# A minibinder against an Smr domain-containing protein

The target is an Smr domain-containing protein from Bacteroidota.

Target sequence: MEQERYDIEKDKNDFVYWFFSEGPRGRIKKGVRFRHMPDVGKNAFNLAFGDWEDSTKSLDDRVVSNNGDHLKVLHSVAEAVREFMNLWPDAVLHVRGSTSSRTRLYQMGIASFWKEISQEFEIWGKEGKEWGPFKKGVNYGEFLLFKKIN

Starting minibinder: VRKFRRLLEAIREFIRSISDPADRRYLERLYRLLYSVFERYRRGRISYRRIQILFILFIAEIEQRFGVDLFD

Structure prediction before any mutation:
Amino acid sequence: MEQERYDIEKDKNDFVYWFFSEGPRGRIKKGVRFRHMPDVGKNAFNLAFGDWEDSTKSLDDRVVSNNGDHLKVLHSVAEAVREFMNLWPDAVLHVRGSTSSRTRLYQMGIASFWKEISQEFEIWGKEGKEWGPFKKGVNYGEFLLFKKIN
Amino acid sequence: VRKFRRLLEAIREFIRSISDPADRRYLERLYRLLYSVFERYRRGRISYRRIQILFILFIAEIEQRFGVDLFD
Repeated sequence: MEQERYDIEKDKNDFVYWFFSEGPRGRIKKGVRFRHMPDVGKNAFNLAFGDWEDSTKSLDDRVVSNNGDHLKVLHSVAEAVREFMNLWPDAVLHVRGSTSSRTRLYQMGIASFWKEISQEFEIWGKEGKEWGPFKKGVNYGEFLLFKKIN
Repeated sequence: VRKFRRLLEAIREFIRSISDPADRRYLERLYRLLYSVFERYRRGRISYRRIQILFILFIAEIEQRFGVDLFD
């Protein structure tokens, strides 16, 4: 069953998506940014998620803003990823939080939506210094995500 | 196809030179993942660009972690 999410909007730039989280802390603009990693390869992108500041065109991804809507926010991020991957089907996304709290947030999203995510995507995690297939209950420092290989 | 097969062979040879059991187990895990990706590529289940980027990423991981050059 599809989980509740916010309405997302793509910026004029294909590399940024945004939505508004609404809750006890008010209306908070959230951004999902895909930044090309040319040193790695043409289809490698870094995925970052956080509070979006229009005046500076920047993400704050170091603090977890809490409107009591973590699942709804994570579903919104997942939809942005699906839209991006539809435009760039050969992309490999690298995901790393700027803090351990942010990395835990990404991990919670993957684990919570594992059934849906694992049908469409392959996910690998880095535990300590070692990469391996994603497993629930393991703490990872980084993730790789790409369309499922069947 | 030959390029990726040769890279897998290079990793296999490098593993033989590793004495630390934990390092060998990790390298075997990476080898198995890359071998699985290669087999799917051979069967036409993934694109050249996807296998290329995955090999680049994990070859770089091995080279950076162990201080080696698998292409030399």

Nothing here is measured in a laboratory: every structure and outcome is a computed prediction.

## Hydrophobic positions on the binder's helices

The first candidate carries F58V, in helix 3, and ranks lower than the starting design. Valine replaces a broad aromatic ring with a short, branched group. Neither design has a reliably predicted placement on the target, so contacts cannot explain the loss. The start remains the template, the best design so far and the basis for the next change.

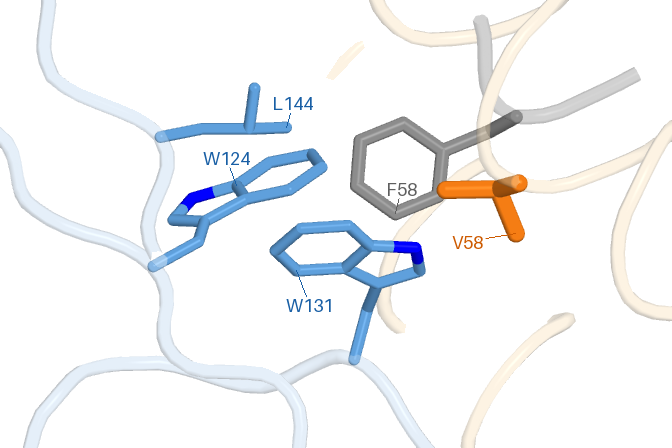
F58V near target W124, W131 and L144, with the old side chain in gray, the new one in orange and the target's residues in blue. In every panel, a dashed line is a polar contact in that particular model; the text counts only contacts that most of the models share.

Pairing V37R in helix 2 with F58L is predicted to be deleterious. One change puts a charge at a hydrophobic position, and the other removes the ring at 58. The placement stays uncertain, and neither change can be singled out.

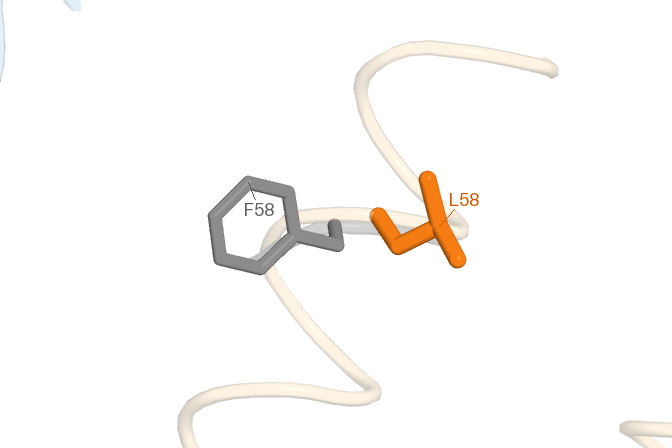
F58L, with the old binder laid onto the new pose and no target residue close enough to be drawn.

L57V, in helix 3, brings a predicted gain. The binder now settles into a credible pose, with V57 lightly touching target V40 and L144. Valine is one carbon shorter than leucine and may fit these hydrophobic neighbors more easily, although there is no reliable earlier pose for comparison. This candidate becomes the template.

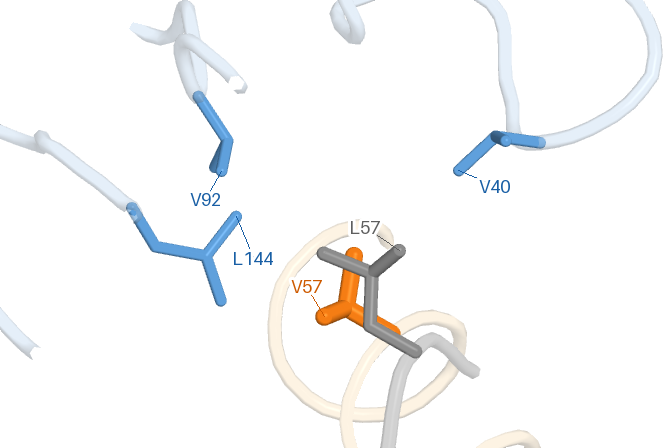
L57V with target V40, V92 and L144.

## Charged and polar contacts

The combination of R45K and R49D ranks far lower. In the template, the binder's loop residue R45 grazes target N150, while R49 in helix 3 lies against target D90. Lysine keeps the charge at 45, but aspartate reverses it at 49, beside an acidic neighbor. Repulsion may contribute, though the candidate has no dependable pose in which to check.

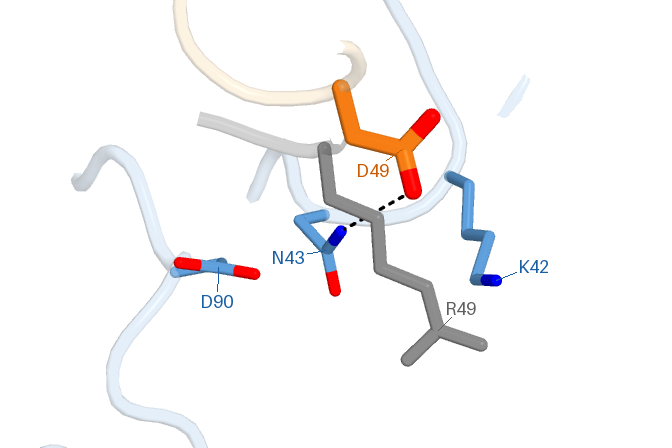
R49D with target K42, N43 and D90.

A predicted loss follows R50Q, in helix 3. The template's R50 rests against target D90 and K147 and hydrogen-bonds to the K147 backbone. Glutamine can also donate hydrogen bonds, but it is shorter and neutral, and may complement D90 less well. The binder's placement becomes uncertain.

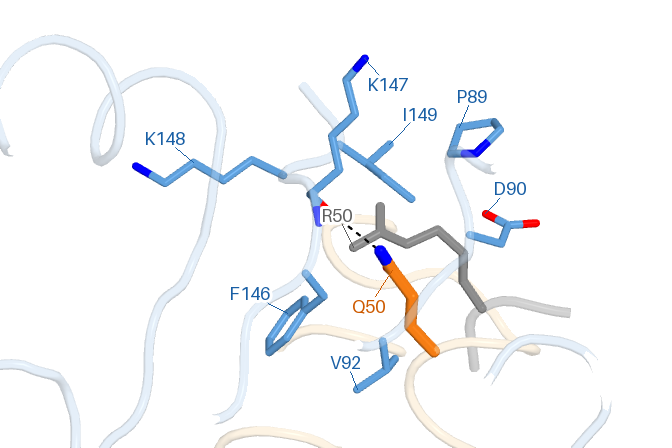
R50Q with target residues including P89, D90, F146 and K147.

R29V with E61W is predicted to be strongly deleterious. Binder R29, in helix 2, packs against target W124, forms a salt bridge with E130 and hydrogen-bonds to the W131 backbone. Binder E61, in helix 3, lies against that same W131. Valine can make neither of arginine's polar interactions, and tryptophan adds considerable bulk at 61. Either could account for the lack of a clear pose.

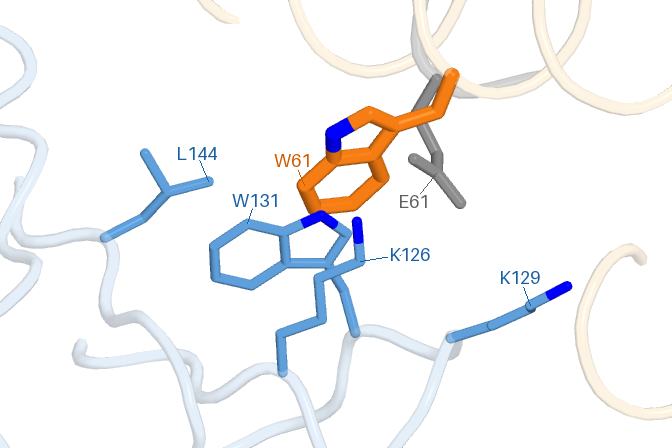
E61W, with the variant laid onto the earlier design's pose, near target K126, K129, W131 and L144.

On its own, R49D ranks lower than the template. The arginine that lay against target D90 is gone, and no reliable pose remains. An acid at 49 is therefore not enough to improve this template. The drop is smaller than with R45K included, which suggests that the lysine added to the earlier loss.

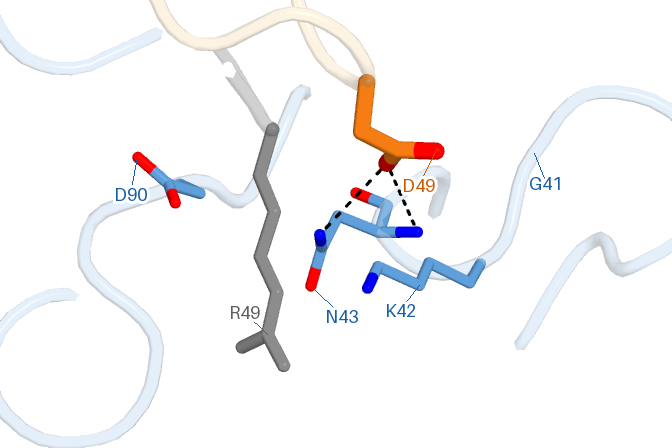
R49D with target G41, K42, N43 and D90.

## Around the target's tryptophans and hydrophobic residues

Together, Y26W and E61L give a large predicted loss. Binder Y26, in helix 2, packs against target E130 and W131 and hydrogen-bonds to the W131 backbone. Tryptophan is larger and lacks tyrosine's hydroxyl, while leucine removes the charge from binder E61, another neighbor of W131. The candidate cannot be placed with confidence, and the two effects cannot be separated.

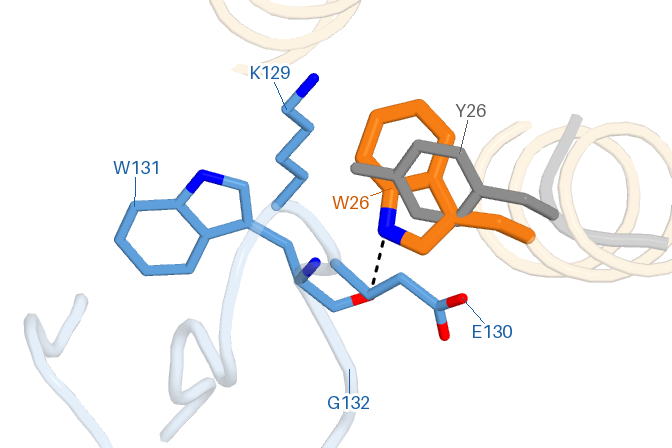
Y26W with target K129, E130, W131 and G132.

The candidate with L30Y and R49M ranks lower. In the template, L30 in helix 2 only brushes target W124, and R49 meets target D90. Tyrosine asks for more room, and methionine offers length without a charge. Either might unsettle the interface, but the resulting pose is too uncertain to show how.

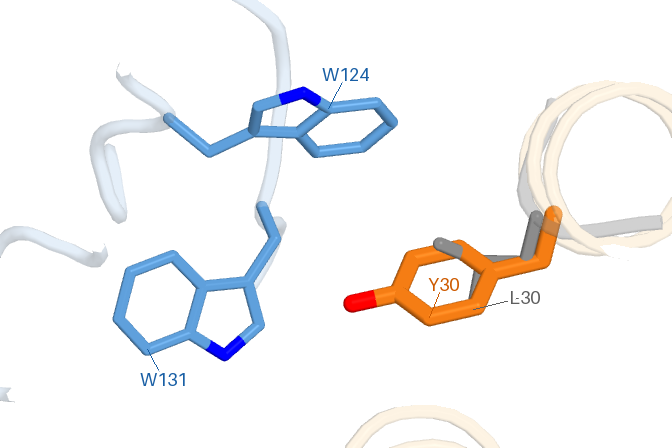
L30Y, with the variant laid onto the earlier design's pose, near target W124 and W131.

L54I, in helix 3, is predicted to be strongly deleterious. The template's leucine packs against target F146, whereas the isoleucine candidate has no trustworthy placement. The two residues are equal in size and similarly hydrophobic, so shape is the likely issue: isoleucine branches closer to the backbone.

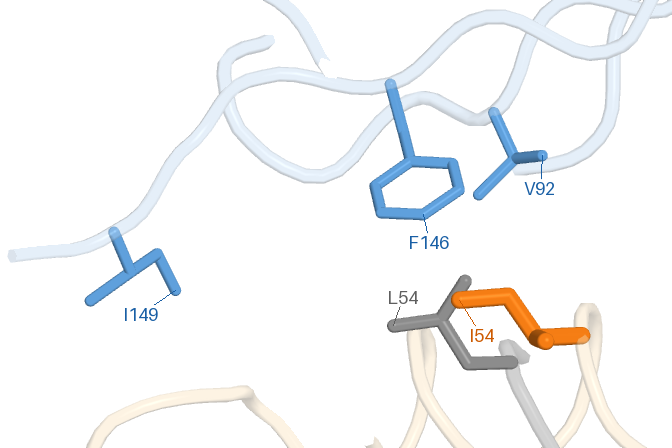
L54I with target V92, F146 and I149.

With V37I, the design ranks far lower. Binder V37 makes only a glancing contact with target I149, yet adding one carbon leaves no convincing pose. That light contact does not explain so large an effect.

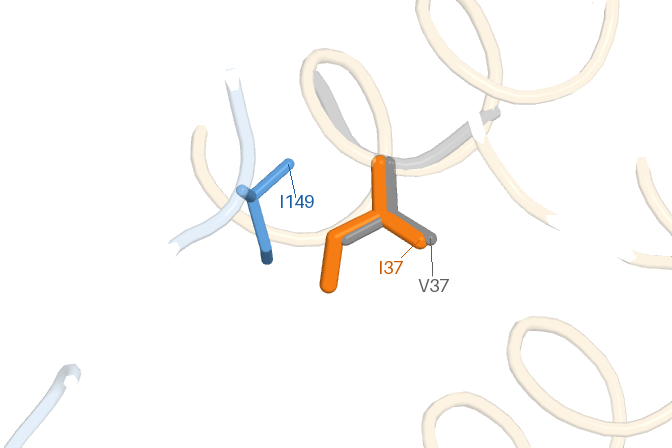
V37I, with the variant laid onto the earlier design's pose, near target I149.

E61R produces a large predicted loss. A longer, positive side chain replaces the glutamate lying against target W131, and the placement becomes unreliable. Tryptophan, leucine and now arginine at 61 all accompany large losses, though only arginine is tested alone. All three remove the negative charge, which may suit this region because target K126 and K129 are nearby.

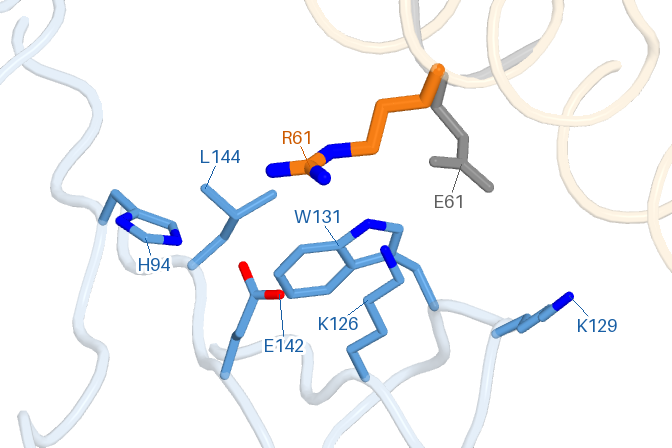
E61R, with the variant laid onto the earlier design's pose, near target residues including K126, K129 and W131.

The helix 3 change I56M also ranks far lower. The template's isoleucine just reaches target V40, and with methionine no clear pose is found. A compact, branched side chain may fit better than a long, flexible one, but the sparse contact gives little evidence.

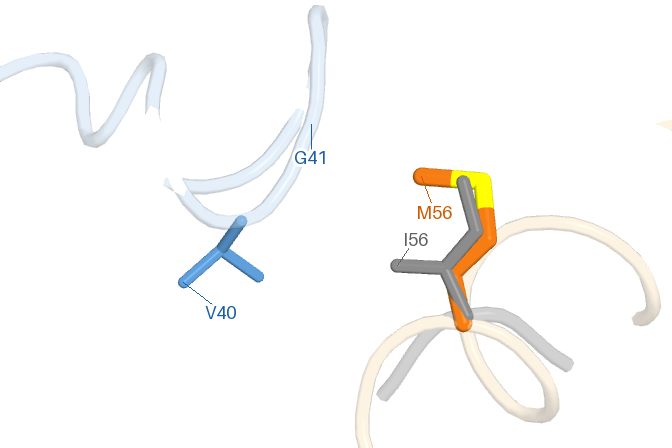
I56M with target V40 and G41.

## The surface around target D90

S47A, in the binder loop before helix 3, is predicted to be strongly deleterious. Serine hydrogen-bonds to target D90, and alanine lacks the hydroxyl needed to do so. The loss of a reliable pose suggests that this small polar group helps position the binder. A serine here could also cap the start of the helix.

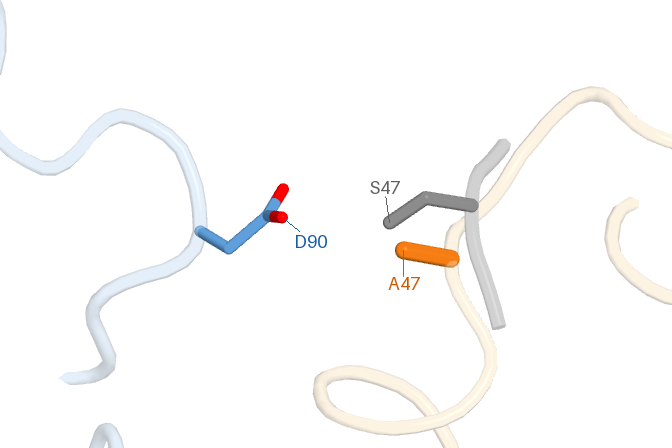
S47A with target D90.

R40D combined with R50Q ranks lower. Binder R40, in helix 2, packs against target I149 and N150 and hydrogen-bonds to the N150 backbone. D40 gives up these contacts and sits near target E122, where like charges probably repel. Binder Q50 keeps the hydrogen bond to the K147 backbone and packs against target D90 and V92.

Elsewhere, binder L33, V37 and R45 gain contacts with target G132, W124 and I149, respectively, while binder Y26 and R29 lose their packing against target W131 and W124. Since R50Q alone is also a predicted loss, this one cannot simply be assigned to R40D.

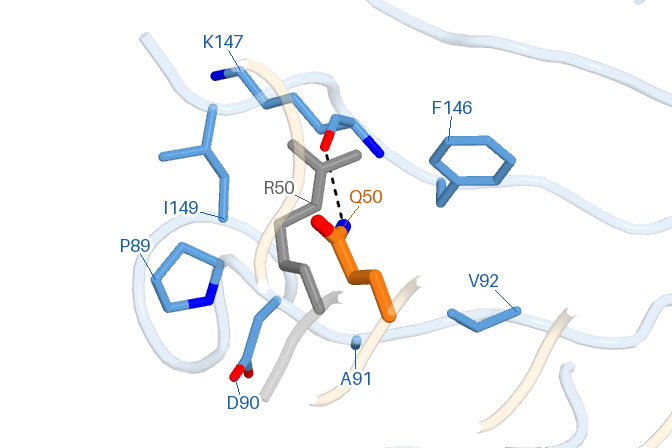
R50Q with target residues including D90, V92, F146 and K147.

The pairing of L30Q and R49D ranks higher. The pose shifts, and binder position 30 trades a light touch on target W124 for light touches on E130 and W131. Binder D49 replaces arginine's contact with target D90 by a salt bridge to K42 and a hydrogen bond to N43. Binder Y26 now hydrogen-bonds to the backbone of target K129 instead of W131, and it and R29 lose their packing against target W131 and W124, respectively. Binder L33 and V37 take up those two contacts.

Because R49D alone ranks lower, its value appears to depend on context. Glutamine at 30 may favor an arrangement in which the aspartate finds suitable partners, but L30Q is not tested alone. Both changes enter the template.

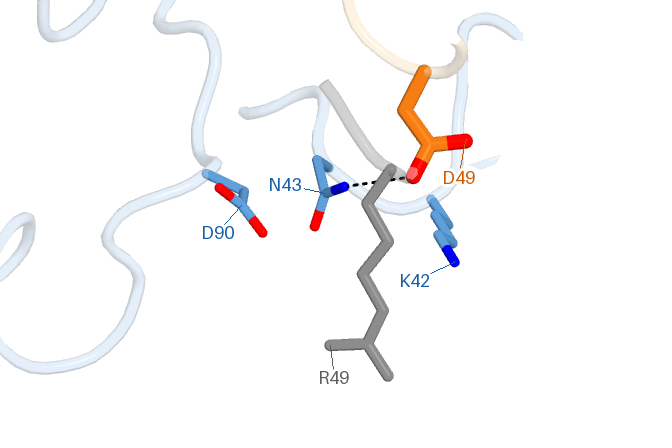
R49D with target K42, N43 and D90.

I53A, in helix 3, yields a large predicted gain. Isoleucine contacts target V40, N43, A44 and V92, whereas alanine touches only V92. Meanwhile, binder D49 gains packing against target N43, binder L54 reaches target W124, and binder L33 moves from target W131 to P133. The bulky isoleucine may have propped the surfaces apart, so that trimming it lets its neighbors settle. Alanine also favors helical structure. The change is kept.

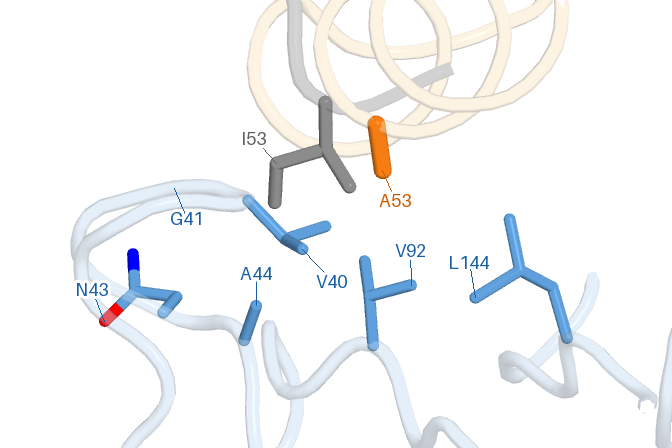
I53A with target V40, G41, N43, A44, V92 and L144.

## The assembled interface

The best design carries L30Q, R49D, I53A and L57V. It ranks far higher than the start, and its interface is predicted with confidence.

Final sequence: VRKFRRLLEAIREFIRSISDPADRRYLERQYRLLYSVFERYRRGRISYDRIQALFIVFIAEIEQRFGVDLFD

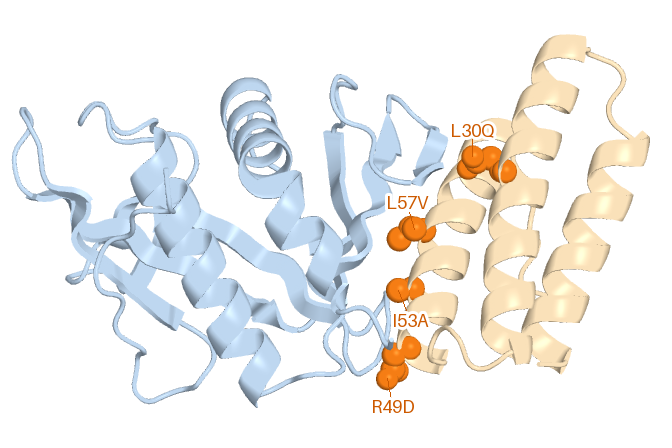
The whole final complex, with the target in pale blue, the binder in pale orange and the side chains that differ from the start as orange spheres.

## What this target wants from a binder

The predictions favor a carefully sized hydrophobic face laid against the target's strands. In helix 3, binder A53 meets target V92, and binder V57 packs against target W131 and L144 while making a backbone hydrogen bond to W131. Both positions do better with the smaller side chain. Around them, the predictions favor keeping leucine at 54 against target W124 and F146, isoleucine at 56 against V40, and phenylalanine at 58 against W124 and W131. Binder L33 and V37 also cover target W124, and binder I46 rests on target F146.

Polar side chains complete the modelled interface. Binder Y26 and Q30 hydrogen-bond to the backbone of target K129 and W131, respectively, and binder R50 to that of target P89 and K147. Binder R29, R40 and E61 form salt bridges with target E130, E122 and K126, in that order. Binder D49 hydrogen-bonds to target N43, but it remains close to the like charge of target D90 and is favored only alongside Q30.

The predictions argue against extra bulk at binder positions 53 and 57. In the templates where they are tested, they also disfavor reversing the charge at 61, neutralizing R50 and removing the hydroxyl of S47. Even conservative changes call for care, since V37I, L54I and I56M each bring a large predicted loss.